The target is a TusA-related sulfurtransferase from Clostridiaceae.

Target sequence: MSDYSLDIQGNITLSDYSIIEDYMRIVGNRDKITISLQDKSPEEMEMICEILNRDNFEIKSAGGCQDGKLFIEAFKKN

Starting minibinder sequence: SEIVRITIREFVKLAKEYAKENGEDFNFDVEELADDPELGIDEIFEVPASKLEKRIRWAIPMEPSMREEVKNAGPAEAREIKRGFVRFIRRLLS

Predicted starting complex, target first:
């Protein structure tokens, strides 16, 4: 089981999406990915969650904290 | 519960119309990639009608971002970046 972490600042760009897609390809069964999003809207977080769900990830948590940071925690399903 | 049947080509057209109506920047020419059969720009996707506008709103800011990357790229890299945007749209419609 591996634990992958990705931080995105500013607006989500096409390059950021490409990085997320690359991580989705290397994350194996039962591996975890955590994506932190700085200064993002809940709409942008929802987009990433839907992409992860379609690629066989289970979203364990998605939400924010006081400093405007949002977190997505997901595990690759078997 | 209503399903919209839509292609990438049609989605890009709707995104252009939406952006124009809302004063947003979206200027993507999907026709320059029409000769690439792997992109499936005329493949039909079924999207819940209630989600279509949200998918459009997700795509709109990515296009200006793509254009900035293209400015710094040679011709082959620029084409691959544009193909990447089409694959992103494909993911939104899948």

All structures and binding effects described here come from computation, not from measurement.

The first trial changes binder Trp58 to Tyr in helix 2 and Phe85 to Tyr in helix 3, and predicted affinity stays about the same. Trp58 lies against target Glu43, Glu46, Met47 and Glu50; the smaller tyrosine gives up Glu46 but adds a hydrogen bond to Glu50, which loses its salt bridge with binder Arg55. Either ring at position 85 rests on target Leu14. Gains and losses may cancel, and the starting sequence remains the best design so far.

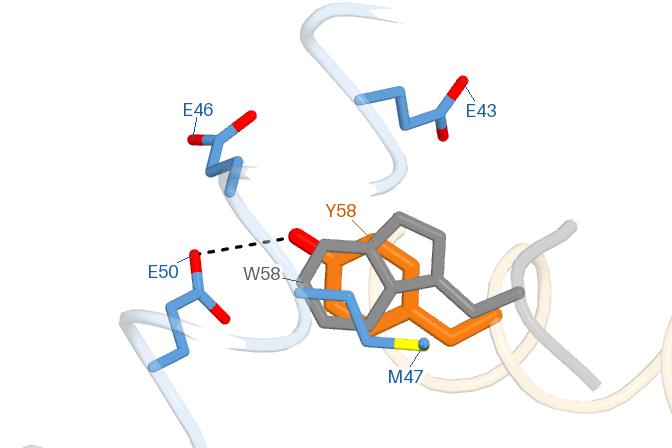
Trp58 to Tyr beside target Glu43, Glu46, Met47 and Glu50, with the old side chain gray, the new one orange and target residues blue. Each close-up shows one of several predicted models, with close polar atoms joined by dashes; the text counts only contacts that most of the models share.

Trial 2, Trp58 to His, comes out behind in the prediction. The variant cannot be placed reliably on the target, so its contacts are unknown. Histidine is smaller and more polar than tryptophan, and probably covers target Met47 and the neighboring glutamate stems less well. Trp58 stays.

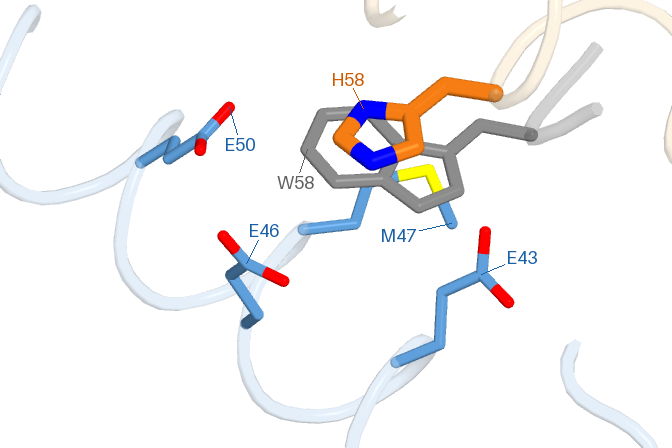
Trp58 to His, with target Glu43, Glu46, Met47 and Glu50.

Trial 3 changes Ile81 to Trp in helix 3 and is predicted to strengthen binding greatly. Isoleucine only grazes target Leu14, whereas the broad indole lies against both Leu14 and Ser15. Burying more of that leucine seems to outweigh the loss of binder Trp58's contact with target Glu43 and binder Glu69's hydrogen bond to target Ser15. This becomes the best design so far.

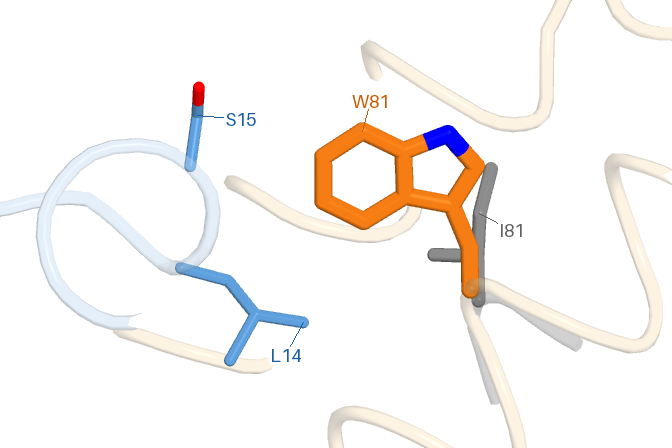
Ile81 to Trp, with target Leu14 and Ser15.

Trial 4 pairs Lys54 to Arg with Met62 to Phe, both in helix 2, and gives a much poorer predicted binder. Beforehand, Lys54 forms a salt bridge with target Glu46, and Met62 fits against target Ile12, Thr13 and Met47. No dependable complex emerges afterwards. A rigid ring may fit badly where flexible methionine sits, but neither replacement is tested alone, and both are dropped.

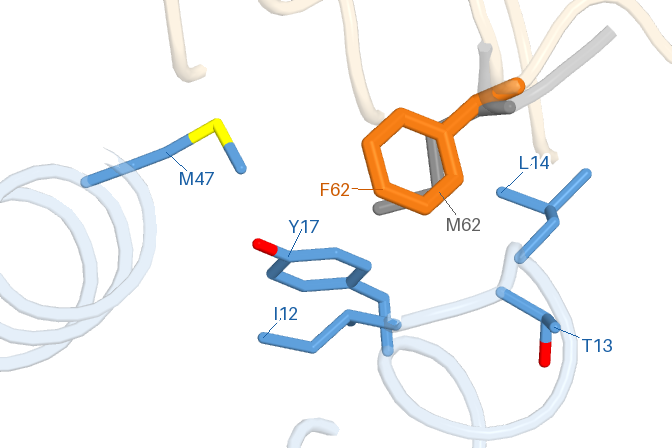
Met62 to Phe, with target Ile12, Thr13, Leu14, Tyr17 and Met47.

With Lys54 to Thr and Trp58 to Ile in trial 5, predicted affinity is far lower, and the pair is set aside. The binding geometry is uncertain, leaving only the old contacts to reason from. Threonine lacks the charge that pairs with target Glu46, and isoleucine lacks the flat face that covers target Met47 and Glu50. Either loss could contribute.

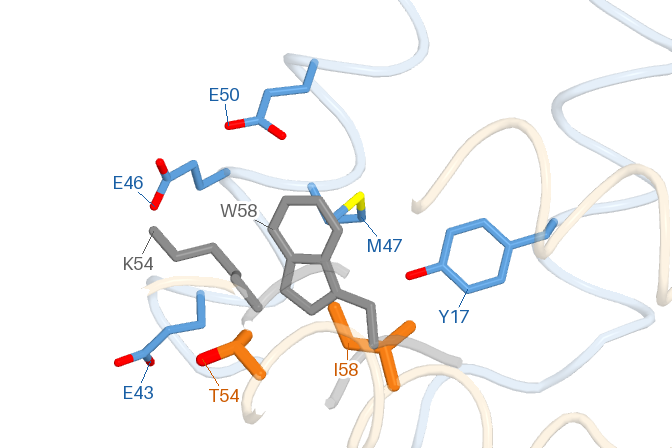
Trp58 to Ile and Lys54 to Thr, with target Tyr17, Glu43, Glu46, Met47 and Glu50.

Trial 6, Arg91 to Ser near the end of helix 3, is predicted to be very harmful. The arginine lies along target Tyr17 and Ile51, forms salt bridges with target Glu21 and Asp55, and hydrogen-bonds through its backbone to target Arg54. Serine keeps only Tyr17, and binder Met62 and Ser65 also lose contacts, although Pro64 gains target Leu14. Leaving the acidic patch with no substitute partner may explain the drop. Arg91 stays.

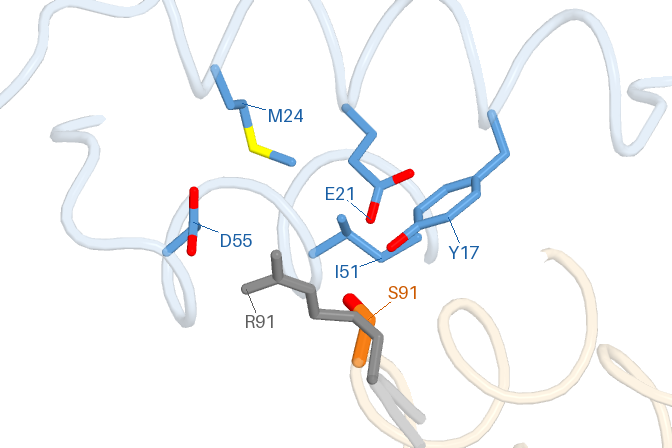
Arg91 to Ser, with target Tyr17, Glu21, Met24, Ile51 and Asp55.

Trial 7 changes Leu93 to Met and Ser94 to Glu at the binder's C-terminus, and comes out far behind in the prediction. Leu93 has no lasting contact with the target, Ser94 only brushes target Arg54, and the variant's placement is unreliable. The contacts do not explain so large an effect. Neither replacement is kept.

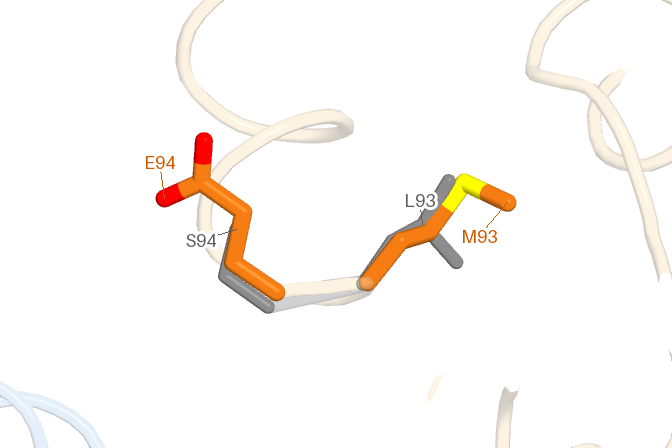
Ser94 to Glu and Leu93 to Met, with no target residue near enough to draw.

Trial 8 combines Arg55 to Lys in helix 2 with Arg91 to Ser and Ser94 to Gln, and the set is predicted to be harmless. Lys55 preserves the salt bridge to target Glu50. Ser91 again gives up most of the arginine's contacts, but now binder Arg87 pairs with target Glu21, and the Gln94 backbone bonds to target Arg54. These substitutes may be why serine is tolerated here and not in trial 6. The best design so far is unchanged.

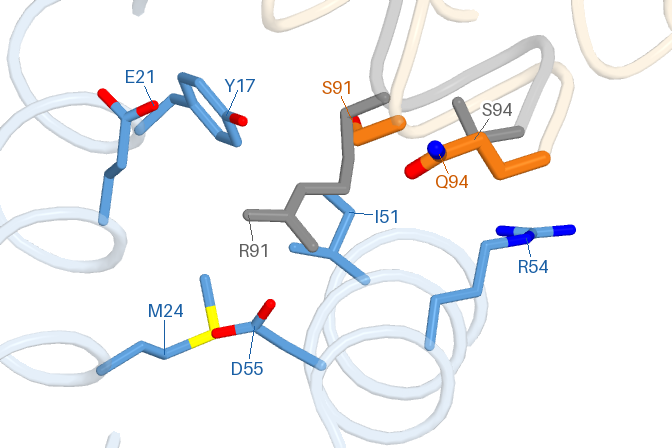
Arg91 to Ser and Ser94 to Gln, with target Tyr17, Glu21, Ile51, Arg54 and Asp55.

In trial 9, Arg55 to Lys, Gly84 to Lys and Phe85 to Tyr together make a better predicted binder. Positions 55 and 85 keep their respective partners, target Glu50 and Leu14. The new contact comes from position 84 in helix 3, where glycine hardly reaches the target and lysine hydrogen-bonds to target Ser18. That bond is a plausible source of the gain, though it is not isolated. All three replacements are carried forward.

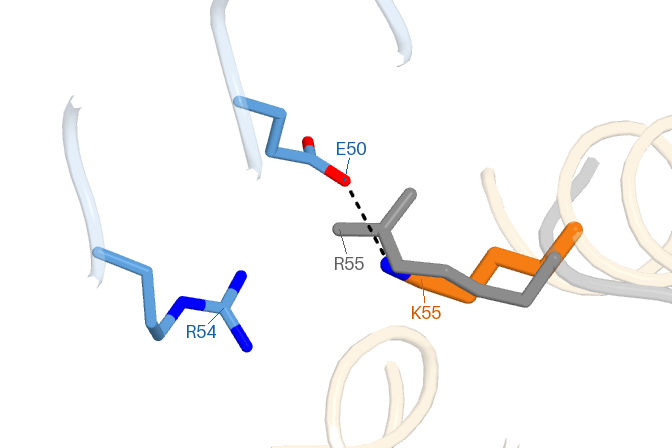
Arg55 to Lys, with target Glu50 and Arg54.

Trial 10 returns Lys55 to Arg and changes Arg91 to Ala, and predicted affinity is higher. Position 55 still pairs with target Glu50, close to the like charge of target Arg54. Ala91 retains only the backbone bond to that arginine, but binder Arg87 takes over target Glu21, as in trial 8, and binder Phe88 gains target Ile51. Arg91 thus appears dispensable when neighbors fill in. With both replacements, this is the best design so far.

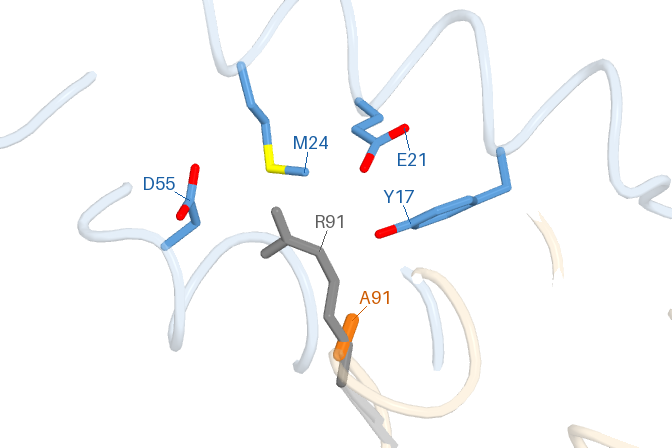
Arg91 to Ala, with target Tyr17, Glu21, Met24 and Asp55.

Trial 11 changes Lys54 to Val, Trp58 to Tyr and Ser65 to Leu along helix 2, and is predicted to weaken binding sharply. No trustworthy structure results. Valine cannot form the salt bridge to target Glu46, and leucine lacks the hydroxyl with which Ser65 bonds to the backbone of target Leu14. Since Tyr58 is tolerated in trial 1, suspicion leans toward the other replacements or the combination. None is kept.

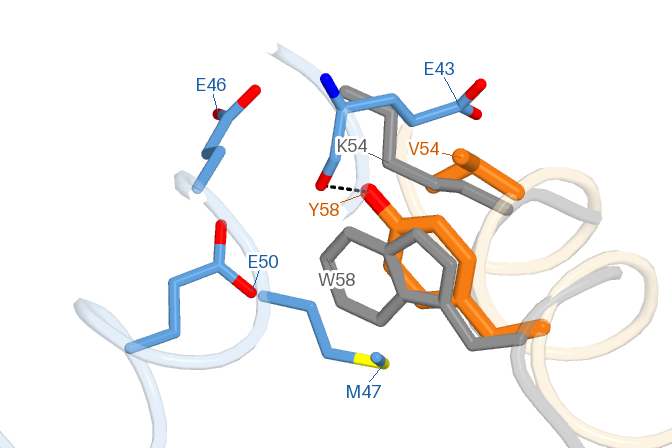
Trp58 to Tyr and Lys54 to Val, with target Glu43, Glu46, Met47 and Glu50.

Trial 12, Lys51 to Gln in helix 2, comes out about level in the prediction. Lys51 has no stable partner in the best design so far, and glutamine only skims target Glu50. That glutamate switches its salt bridge from binder Arg55 to Lys54, suggesting that nearby positive charges can stand in for one another. Lys51 is retained.

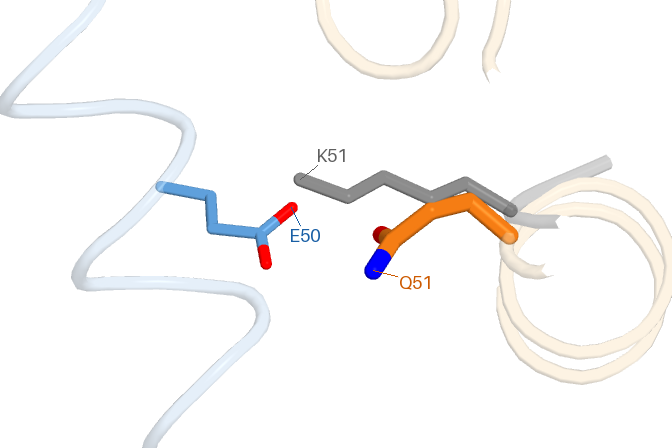
Lys51 to Gln, with target Glu50.

Trial 13 brings together Arg57 to Lys, Trp58 to His and Ser65 to Tyr in helix 2, and predicted affinity is much lower. Lys57 loses the salt bridge to target Glu43, His58 holds only target Met47, and Tyr65 touches target Thr13 without bonding to the Leu14 backbone. Binder Lys54 and Phe88 lose contacts too. His58 is unfavorable alone in trial 2, so it probably accounts for part of the loss. The set is discarded.

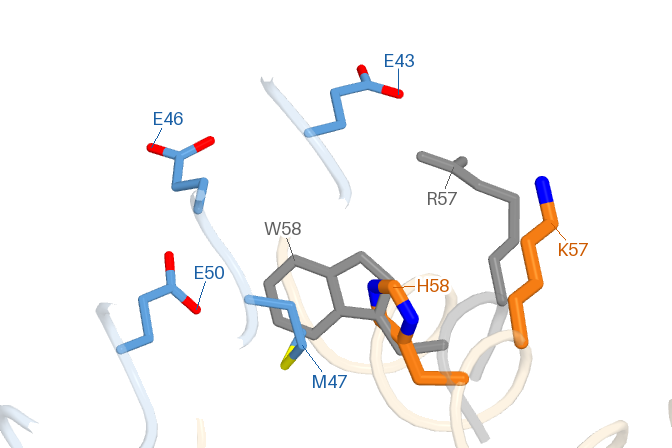
Trp58 to His and Arg57 to Lys, with target Glu43, Glu46, Met47 and Glu50.

Trp58 to Ile, Met62 to Leu and Ser94 to Lys make trial 14 a far poorer predicted binder, and are not carried forward. Ile58 keeps target Met47 but none of the surrounding glutamates. Leu62 trades target Ile12 and Leu14 for Tyr17, and Lys94 finds no steady partner. Binder Arg57 also parts from target Glu43, and binder Phe88 from target Met47. The branched side chains seem to fit this surface poorly, though their effects cannot be separated.

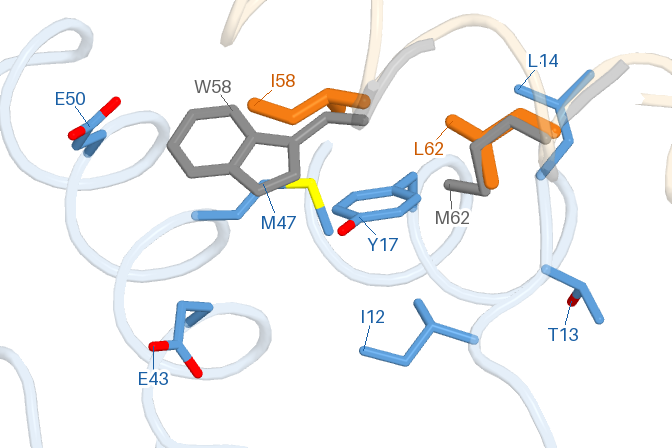
Met62 to Leu and Trp58 to Ile, with target Ile12, Thr13, Leu14, Tyr17, Glu43, Met47 and Glu50.

Trial 15 changes only Met62 to Gln and is predicted to be very harmful. Glutamine still meets target Thr13 and Leu14, even bonding to the Leu14 backbone, but loses target Ile12. The salt bridges of binder Arg55 and Arg57 disappear as well. The side chains are similar in length, so the likely lesson is that an added hydrogen bond does not repay burying a polar amide here. Met62 stays.

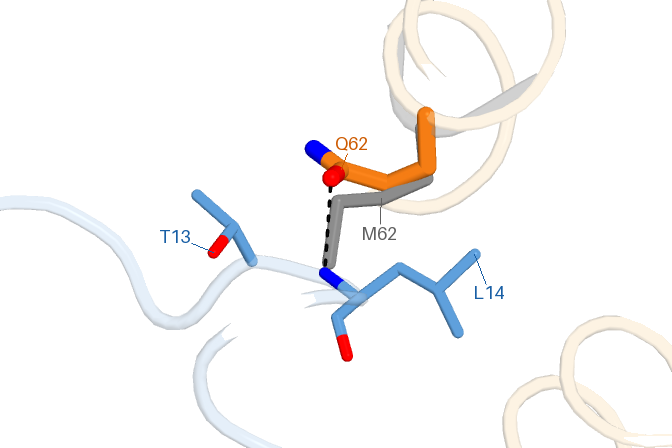
Met62 to Gln, with target Thr13 and Leu14 and the old binder overlaid on the new pose.

Trial 16, Phe88 to Ile in helix 3, falls far behind in the prediction. The phenyl ring spans target Leu14, Tyr17, Met47 and Ile51, a largely nonpolar patch. The variant has no well-defined position on the target, but a shorter, branched side chain presumably cannot cover the same span. Phe88 is kept.

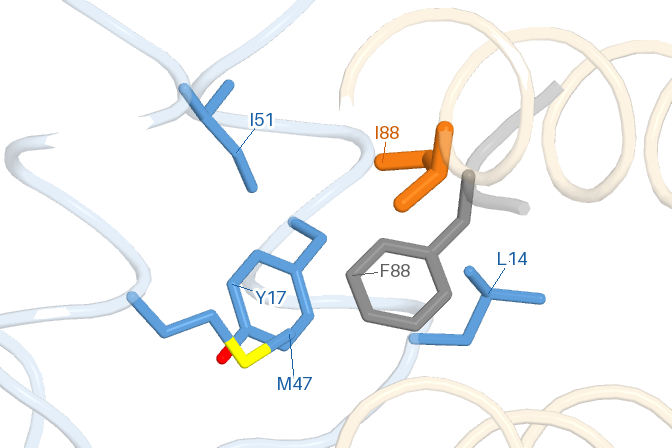
Phe88 to Ile, with target Leu14, Tyr17, Met47 and Ile51.

In trial 17, Arg55 to Lys and Ser65 to Glu are predicted to weaken binding greatly, and neither is adopted. Lys55 maintains the salt bridge to target Glu50. Glu65 hydrogen-bonds to target Asn11 but abandons target Thr13 and the Leu14 backbone. Because Lys55 is tolerated in trials 8 and 9, the likelier cause is the longer, charged glutamate in a spot that suits a small hydroxyl.

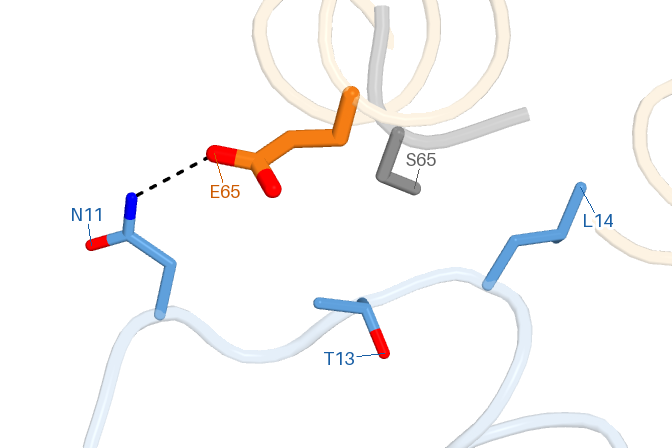
Ser65 to Glu, with target Asn11, Thr13 and Leu14.

Predicted affinity is lower for trial 18's replacement, Tyr85 to Asn.

Tyr85 to Asn leaves position 85 in contact with target Leu14, while binder Trp58 loses target Glu43. A small polar amide probably shields the leucine less well than the ring of either tyrosine or phenylalanine. Tyr85 stays.

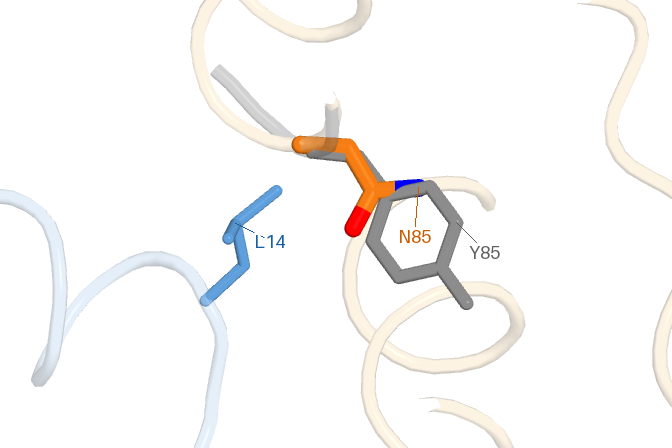
Tyr85 to Asn, with target Leu14.

Trial 19 changes Glu69 to Ile in helix 2, with Ala91 to Leu and Leu92 to Phe in helix 3, and yields a poorer predicted binder. Each adds packing: Ile69 on target Ser15, Leu91 on target Ile51 and Arg54, and Phe92 on target Glu50 and Ile51. However, position 92 loses its backbone bond to target Arg54, binder Phe88 loses target Ile51, and binder Met62 shifts from target Leu14 to Met47. Extra bulk at the edge may displace more useful contacts. The set is not kept.

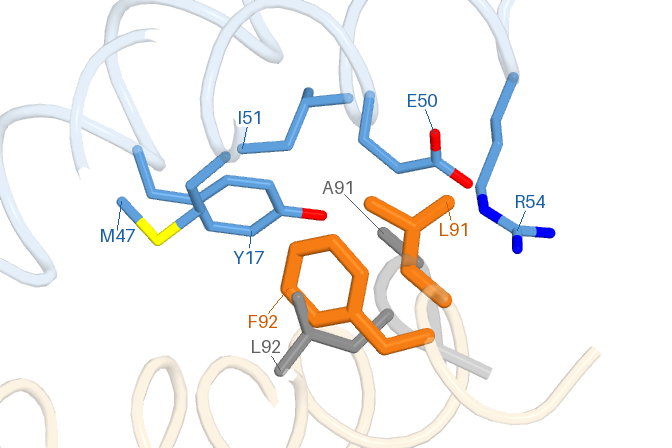
Leu92 to Phe and Ala91 to Leu, with target Tyr17, Met47, Glu50, Ile51 and Arg54.

The best design overall is that of trial 10, which comes out far ahead of the start in the prediction and has a confidently modelled interface. It carries Ile81 to Trp, Gly84 to Lys, Phe85 to Tyr and Arg91 to Ala.

Final sequence: SEIVRITIREFVKLAKEYAKENGEDFNFDVEELADDPELGIDEIFEVPASKLEKRIRWAIPMEPSMREEVKNAGPAEAREWKRKYVRFIRALLS

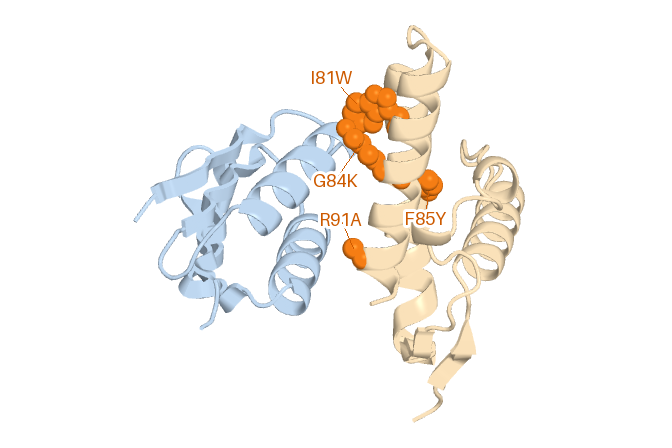
The whole final complex, with the target pale blue, the binder pale orange and side chains that differ from the start as orange spheres.

The predictions favor a binder that covers target Leu14 and Met47 with large, mostly nonpolar side chains. On helix 3, that means tryptophan at 81, an aromatic ring at 85 and phenylalanine at 88. On helix 2, it means tryptophan at 58, with tyrosine a possible alternative, and methionine at 62. Binder Met66 also rests on target Leu14 but is never varied. Serine is favored at 65, where it bonds to the target backbone, although larger residues are tried there only in combinations.

Around this core, the predictions favor positive charges at binder positions 54, 55, 57 and 87, facing target Glu46, Glu50, Glu43 and Glu21 respectively, and lysine at 84 for target Ser18. Position 91 can apparently be small when Arg87 serves target Glu21 and the binder's backbone still bonds to target Arg54. The predictions weigh against histidine at 58, polar amides at 62 and 85, and isoleucine at 88. Less certainly, because the evidence comes from combined replacements, they also disfavor isoleucine at 58, leucine or phenylalanine at 62, an uncharged residue at 54, and added hydrophobic bulk at 91 and 92.